An arginine on a helix, met by acidic side chains of the starting nanobody, marks this site on the ribosomal processing cysteine protease Prp from Bacillota. All structures and binding effects described here are computed, not measured.

Target sequence: MTRVQIFTTRDGLCRSFTCKGHTDYTTEGADIVCAGVSAIVISTINSLEDLLHEDIEVDYDKVNGGDITVNVNRDLSEKGQFLIDHMIYGLEWIQRQYGRKYLSYEIKEV

Starting nanobody: QVQLQESGGGLVQAGGSLRLSCAASGRLSSDADMGWYRQAPGKERELVATILEGGYLIYADSVRGRFTIARDNAKNTVYLQMNSLNPEDTAVYYCNANDYDEDTGTSYDYWGQGTQVTVSS

This is the structural model for those sequences.
Amino acid sequence: MTRVQIFTTRDGLCRSFTCKGHTDYTTEGADIVCAGVSAIVISTINSLEDLLHEDIEVDYDKVNGGDITVNVNRDLSEKGQFLIDHMIYGLEWIQRQYGRKYLSYEIKEV
Amino acid sequence: QVQLQESGGGLVQAGGSLRLSCAASGRLSSDADMGWYRQAPGKERELVATILEGGYLIYADSVRGRFTIARDNAKNTVYLQMNSLNPEDTAVYYCNANDYDEDTGTSYDYWGQGTQVTVSS
């Protein structure tokens, strides 16, 4: 199961997010969900860095199957925050399509 | 089964305001996603605003800063305050709820009948 955590301020501004989990490659649904989540998360990170030049730090932990941690050093621009909204909405649609068996996401205030 | 009933639509002049309400009847969890979509003639239905699990708010870019979504869990009702309306906001507005049922392990998608909002210039 892939688990995504998004940490926001009281006002909804993203401070960090993580993507972690083990993938059961023996089922077709797990493969599709894992690919979809990875595409959304990685595209968001690359867009924040390359298209918007946001001040973020990305840590890739190869020990745990490529776990990703993103820390936001300075408040995201309005476009940057929209990309976070876009990522979360994509995860929501994956959950609606495939249930919560392969993907769980949560949004926490910090 | 959950039923969604929209109210508050109507005709308003550009620059005006409307407040839509959507009351849910039946068993809808407090953690269900609730929101508003709209469909103009000849166009696809599009997201306007939604409140996700945990209270996270998502707005379409076209309505950001003008529309506000809020939820009253005690009344099982979601509201859409629409300010600074323009003719491009003319559409049928649909209430949506998506609720996960742990007993069946599936998500259920519920839609209202829609309420017409018309903004004249």
């Amino acid at each position: 199961m892939t688990r995504v955590q998004i940490f926001t301020t009281r006002d909804g501004l993203c401070r960090s997010f993580t993507c972690k989990g083990h993938t059961d490659y023996t089922t077709e649904g797990a493969d599709i969900v894992c690919a979809g989540v990875s595409a959304i998360v990685i595209s968001t990170i690359n867009s924040l860095e390359d298209l918007l030049h946001e001040d973020i730090e990305v840590d890739y932990d190869k020990v745990n199957g490529g776990d990703i941690t993103v820390n936001v050093n300075r408040d995201l621009s309005e476009k940057g925050q929209f990309l976070i909204d876009h990522m979360i909405y994509g995860l929501e649609w994956i959950q609606r399509q495939y249930g919560r068996k392969y993907l769980s996401y949560e949004i926490k205030e910090v | 089964q959950v039923q969604l009933q929209e109210s508050g639509g109507g005709l308003v002049q550009a620059g005006g305001s409307l407040r839509l309400s959507c009351a849910a009847s039946g068993r809808l969890s407090s953690d269900a996603d609730m929101g508003w979509y709209r469909q103009a003639p000849g166009k696809e239905r599009e997201l306007v605003a939604t409140i996700l699990e945990g209270g996270y708010l998502i707005y379409a870019d076209s309505v950001r800063g003008r529309f506000t979504i809020a939820r009253d869990n005690a009344k099982n009702t979601v509201y859409l305050q629409m300010n600074s309306l323009n003719p491009e906001d003319t559409a049928v507005y649909y209430c949506n709820a998506n609720d996960y049922d742990e007993d069946t392990g599936t998500s259920y998608d519920y839609w209202g009948q829609g309420t017409q909002v018309t903004v004249s210039s």

Numbering runs sequentially along each chain and follows no antibody scheme. The arginine is the target's Arg96, which forms salt bridges with the nanobody's Asp33 and Asp109. CDR2 lies against the target's Asp85, Ile88, Tyr89 and Glu92. Each candidate mutates the template, meaning the best nanobody so far, and is compared with it.

The predicted effect of Leu52Ser is to reduce binding greatly. Leu52 in CDR2 rests against the target's Glu92, whereas the serine candidate has no reliable pose. A small polar side chain probably cannot replace the leucine's packing.

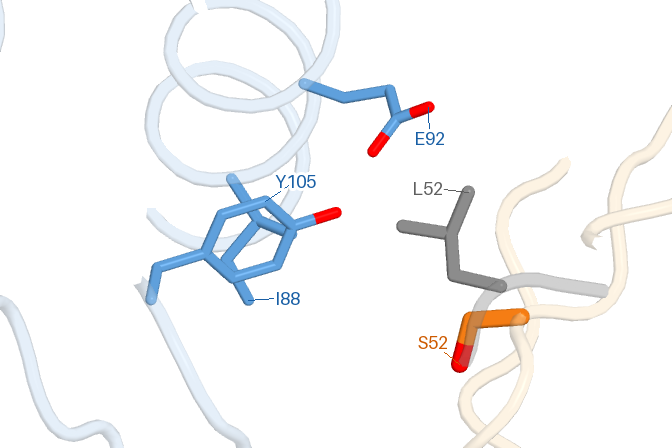
Leu52Ser overlaid on the template pose near target Ile88, Glu92 and Tyr105, with the old side chain gray, the new one orange and target residues blue. Here and below, any dashes link polar atoms that lie close in one sampled model; the description keeps to bonds found in a majority of the models.

Asp33Val + Tyr100Trp is expected to improve binding. In CDR1, Val33 gives up the salt bridge to target Arg96 but packs against Glu92, which the aspartate's charge opposed. In CDR3, Trp100 keeps the tyrosine's contact with target Arg100, and the nanobody's Gly105 gains a backbone hydrogen bond to that arginine. Either mutation may be responsible, and both enter the template.

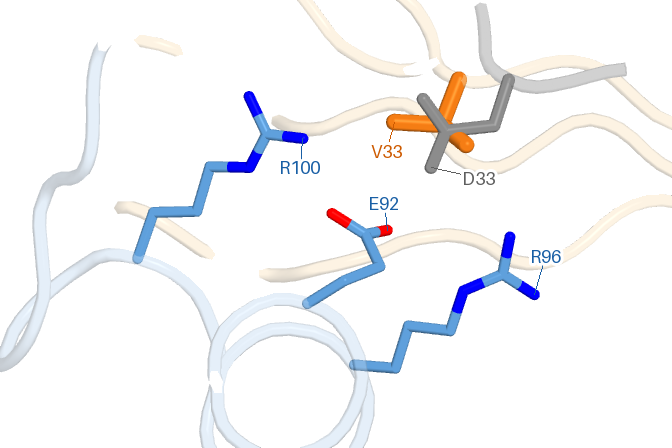
Asp33Val with target Glu92, Arg96 and Arg100.

Leu52Ser + Ser107Phe, compared with the template, is predicted to reduce affinity sharply. Ser107 in CDR3 only grazes the target's Gln95, Arg96 and Gly99, and the candidate has no dependable pose. Leu52Ser did the same alone, so little can be inferred about the phenylalanine.

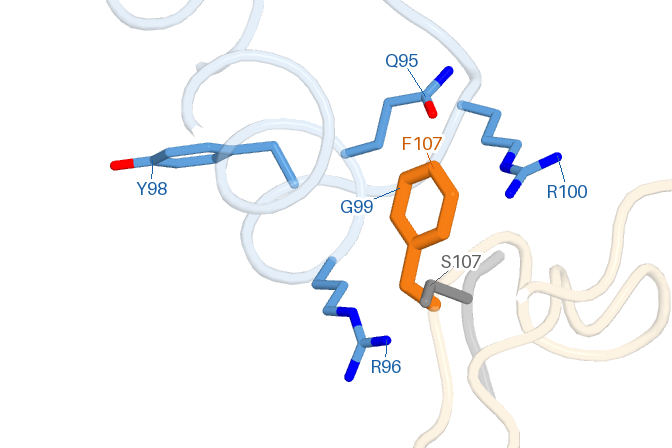
Ser107Phe overlaid on the template pose near target Gln95, Arg96 and Arg100.

With Glu53Arg, predicted affinity is greatly improved. This CDR2 position loses its salt bridge to target Arg100 and instead packs against Glu92 and Arg96, hydrogen bonding to the Glu92 backbone. The nanobody shifts, so that its Asp31 pairs with Arg100 and its Leu52 reaches target Ile88 and Tyr89. The new pose may explain the gain better than the added charge, which sits close to both target arginines. Arg53 is carried forward.

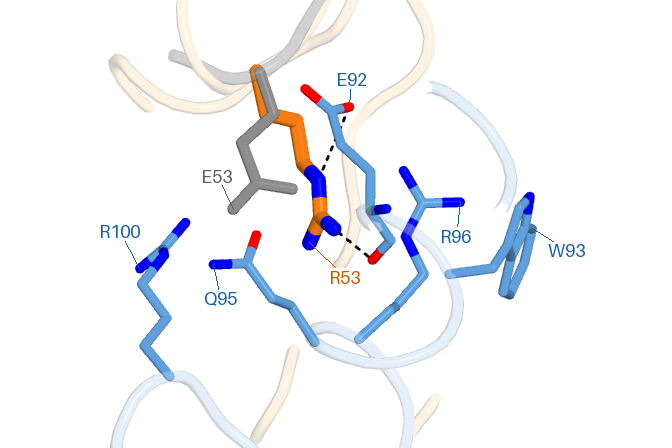
Glu53Arg with target Glu92, Arg96 and Arg100, the old binder overlaid on the new pose.

The Trp100Tyr candidate is predicted to lose much affinity. In the shifted template, Trp100 lies against the target's Trp93 and Arg96, while tyrosine contacts Arg100 instead. The nanobody moves, and its Leu52 leaves target Tyr89. In this background, the larger ring seems to stabilize the pose.

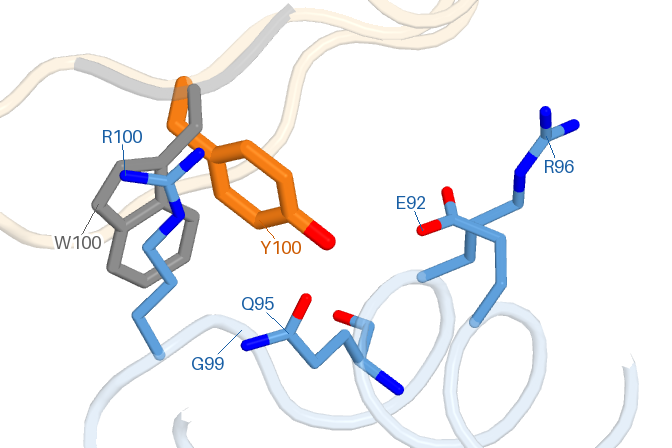
Trp100Tyr with target Arg96 and Arg100, the old binder overlaid on the new pose.

Ile58Gly has the computed effect of weakening binding severely. Ile58 in CDR2 packs against target Asp85, and with glycine no pose is well defined. Removing the side chain probably costs both packing and local rigidity.

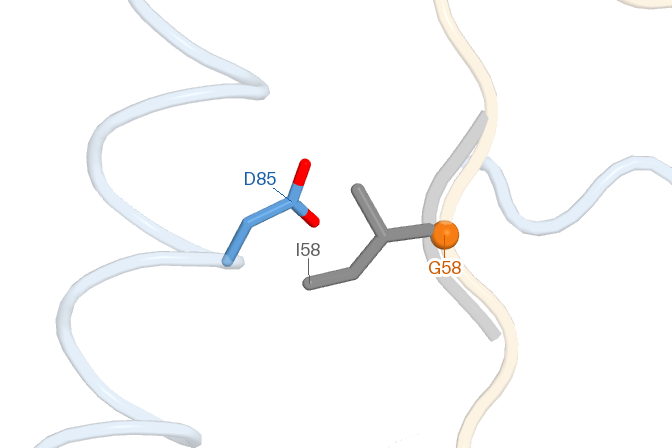
Ile58Gly overlaid on the template pose beside target Asp85.

Tyr59His + Trp100Ala is expected to weaken binding. Tyr59 in CDR2 rests on the target's loop residue Asp11, a contact histidine does not hold. Ala100 touches target Arg100 in place of Trp93 and Arg96, and the pose shifts, breaking the salt bridge from the nanobody's Asp31. Either loss of aromatic surface could contribute.

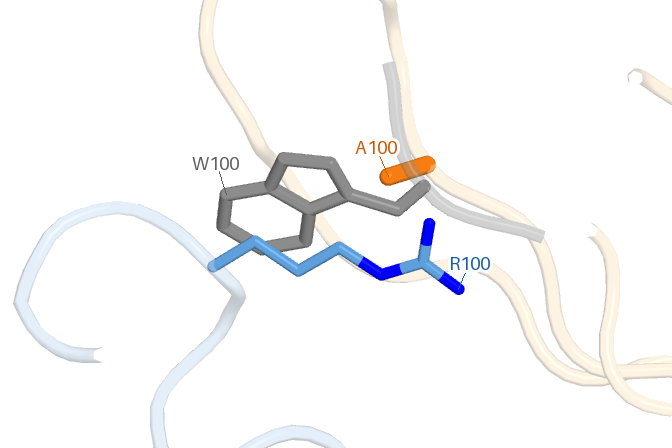
Trp100Ala with target Arg100, the old binder overlaid on the new pose.

Gly55Asn, relative to the template, is predicted to lower affinity substantially. Gly55 in CDR2 skims the target's strand residues Tyr105 and Ile107. Asparagine finds no stable partner, and the nanobody's Leu52 slips off target Tyr89 as the pose changes. The loop may need glycine's small size or backbone freedom.

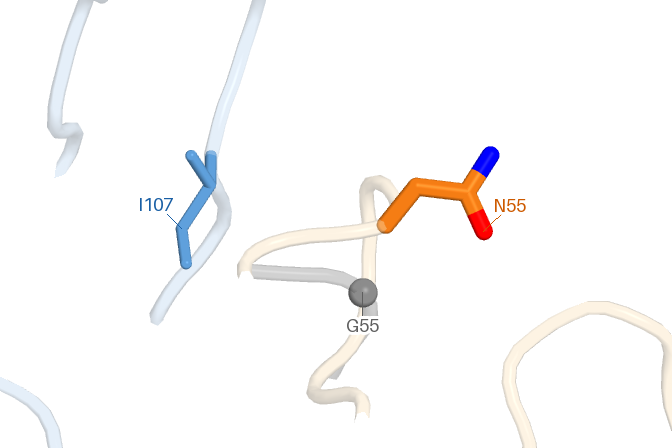
Gly55Asn beside target Ile107.

For Ile58Asn, modelled affinity is greatly diminished. The template's packing against target Asp85 gives way to an uncertain pose. Asparagine could in principle hydrogen bond to an aspartate, but the position appears to need nonpolar bulk.

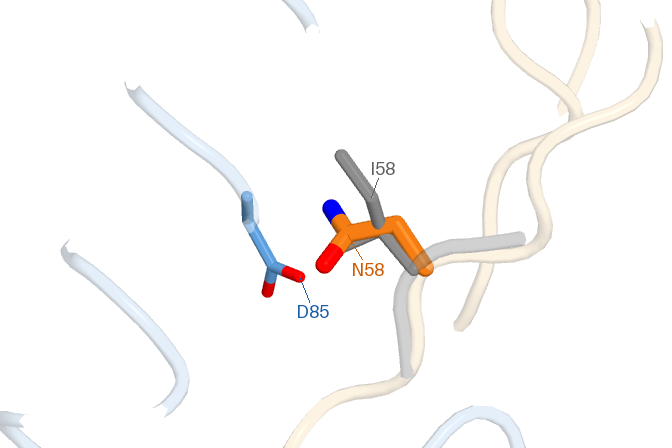
Ile58Asn overlaid on the template pose beside target Asp85.

The Ile58Leu candidate is predicted to lose affinity. Leucine keeps the contact with target Asp85 and adds Tyr89, but the pose shifts and the nanobody's Leu52 loses Ile88 and Tyr89. The penalty is milder than with glycine or asparagine, suggesting that hydrophobicity helps and that isoleucine's branching matters too.

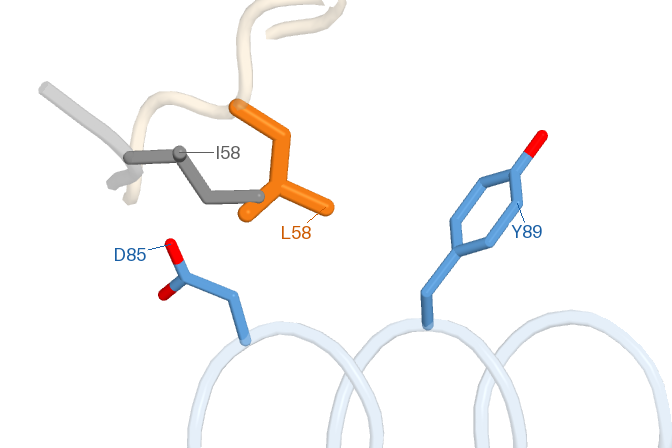
Ile58Leu with target Asp85 and Tyr89.

What Val33Asn does in the model is improve binding. Val33 now scarcely reaches the target's Glu92 and Arg96, whereas asparagine hydrogen bonds to Glu92. A neutral donor plausibly suits this carboxylate, even though the nanobody's Leu52 and Arg53 lose some contacts. Asn33 joins the template.

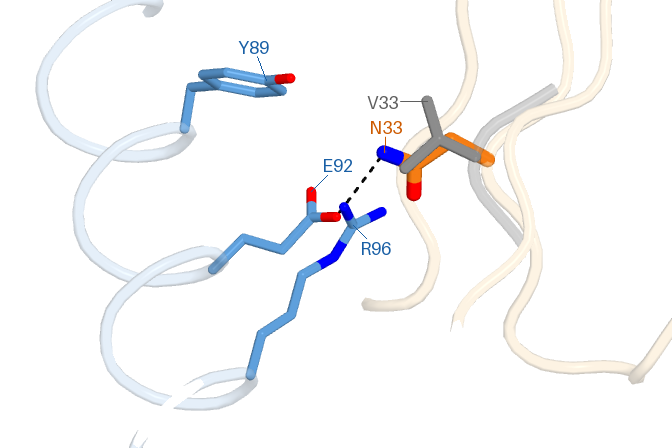
Val33Asn with target Tyr89, Glu92 and Arg96.

Leu57Asn + Asn98Thr is expected to weaken binding. Leu57 in CDR2 only brushes the target's Arg10 and Gly12, while Asn98 in CDR3 hydrogen bonds to target Arg96. Neither replacement keeps a steady contact. The lost hydrogen bond is a plausible cause, although the mutations are not tested separately.

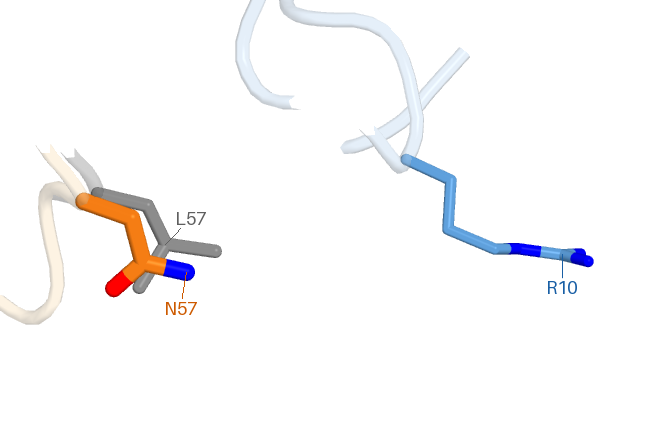
Leu57Asn near target Arg10.

Trp100Tyr, compared with the template that now carries Asn33, is predicted to roughly preserve affinity. This time tyrosine stays against the target's Trp93 and Arg96, and the nanobody's Asn98 adds a backbone hydrogen bond to Arg96. The smaller ring apparently suffices when the pose holds. The template keeps Trp100.

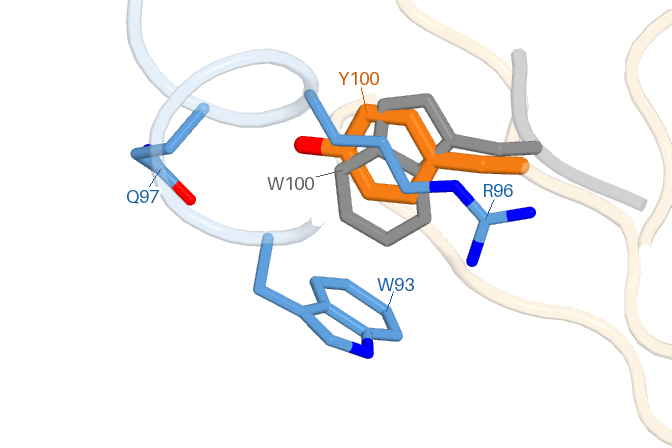
Trp100Tyr with target Trp93, Arg96 and Gln97.

With Asn33Thr + Leu57Phe, computed affinity is sharply diminished. Thr33 retains a hydrogen bond to target Glu92 and packs against it, while Phe57 makes no lasting contact. The pose shifts, taking the nanobody's Leu52 off target Tyr89 and its Ile58 off Asp85. The local contacts do not reveal which mutation drives this.

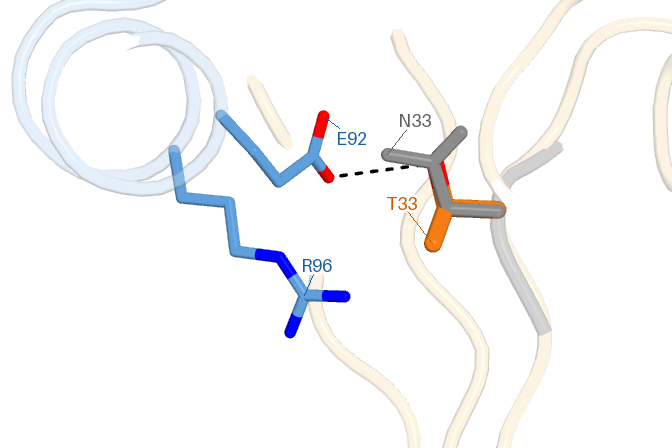
Asn33Thr with target Glu92 and Arg96, the old binder overlaid on the new pose.

The Arg53Lys + Tyr59Arg candidate is predicted to lose much affinity. Lys53 leaves target Glu92 for Tyr105 and remains near the like charge of Arg100, while Arg59 fails to hold target Asp11 despite its opposite charge. In the altered pose, the nanobody's Asp31 loses its salt bridge and Leu52 again leaves Tyr89. Either mutation may be the cause.

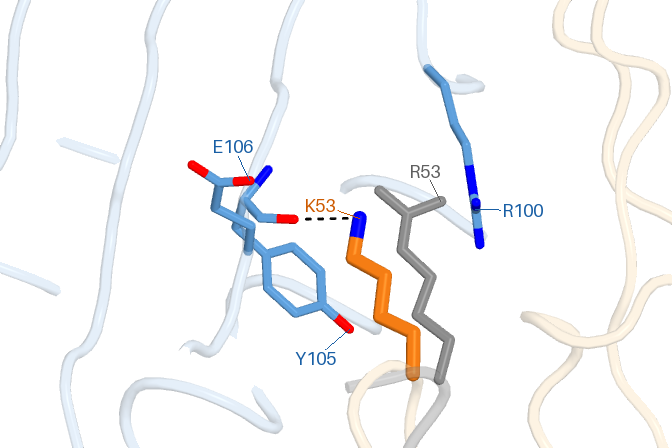
Arg53Lys with target Arg100, Tyr105 and Glu106, the old binder overlaid on the new pose.

Thr106Val does essentially nothing to predicted binding. Neither side chain at this CDR3 position engages the target consistently, so exchanging a hydroxyl for a methyl probably matters little. The template keeps Thr106.

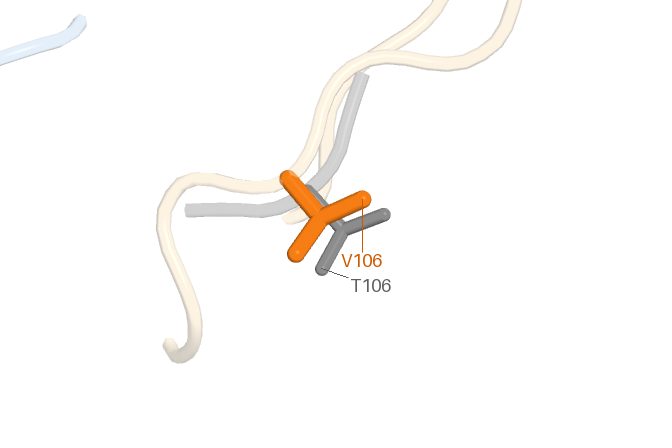
Thr106Val, with no target residue close enough to be drawn.

Arg53Ala is expected to improve binding. Alanine gives up the packing against target Glu92 but removes a positive charge beside Arg96 and Arg100. Backbone hydrogen bonds form from the nanobody's Gly54 to target Tyr105 and from its Asp31 and Asn98 to Arg96, although Asn33 loses its bond to Glu92. Less repulsion and a closer backbone fit are likely reasons, so the earlier gain from arginine probably did not require a positive charge. Ala53 enters the template.

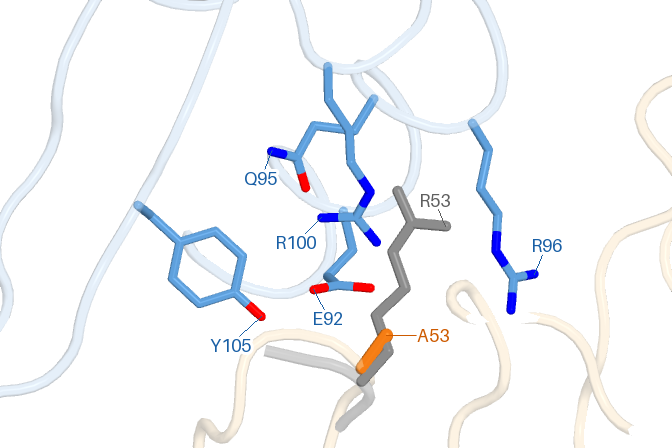
Arg53Ala with target Glu92, Arg96, Arg100 and Tyr105.

Leu52Val + Tyr59Ser, compared with the template, is predicted to reduce affinity greatly. Leu52 spans the target's Ile88, Tyr89 and Glu92, but the shorter valine reaches only Glu92, and Ser59 lets go of target Asp11. The pose shifts, and the nanobody's Asp31 and Gly54 lose their bonds to Arg96, Arg100 and Tyr105. Both side-chain truncations may contribute.

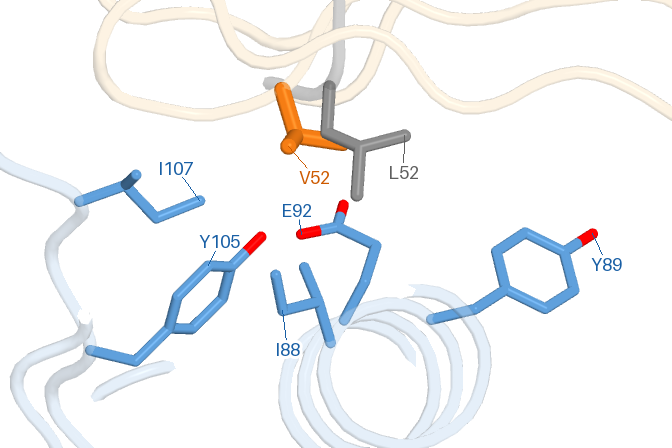
Leu52Val with target Ile88, Tyr89 and Glu92.

The best design overall carries Asp33Asn + Glu53Ala + Tyr100Trp. Its modelled interface is confident, and it is predicted to bind far better than the starting nanobody.

Final nanobody: QVQLQESGGGLVQAGGSLRLSCAASGRLSSDANMGWYRQAPGKERELVATILAGGYLIYADSVRGRFTIARDNAKNTVYLQMNSLNPEDTAVYYCNANDWDEDTGTSYDYWGQGTQVTVSS

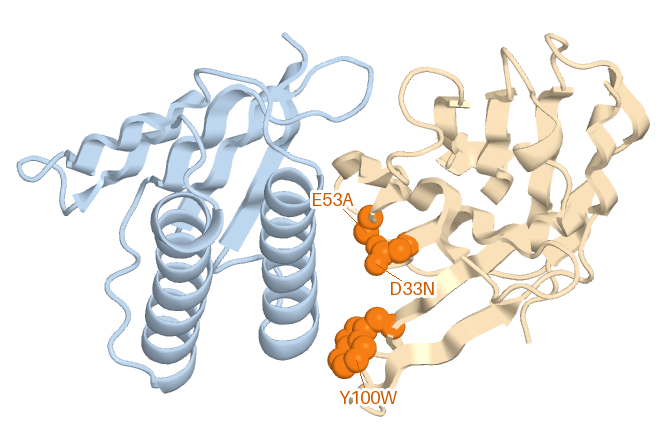
The final complex, with the target pale blue, the binder pale orange and side chains that differ from the start as orange spheres.

For this target, the predictions favor an interface built on CDR2: leucine at binder position 52 against target Ile88, Tyr89 and Glu92, isoleucine at 58 against Asp85, and glycine at 55 beside the target's strands. The nanobody's Tyr56, never mutated, hydrogen bonds to target Gln81 and Asp85 and packs against Ile88 and Ile107. Its Tyr59 covers target Asp11 and seems worth keeping, although it is only ever changed alongside another residue.

Around the target's Arg96 and Arg100, the predictions favor a small neutral residue at binder position 53, asparagine at 33, and an aromatic ring at 100 against target Trp93, with tryptophan more dependable than tyrosine. The nanobody's Asp31 and Asn98 supply polar bonds to these arginines. They disfavor small or polar side chains at 52 and 58, asparagine at 55, charge at 53, and mutations that pull the nanobody's Leu52 away from target Tyr89.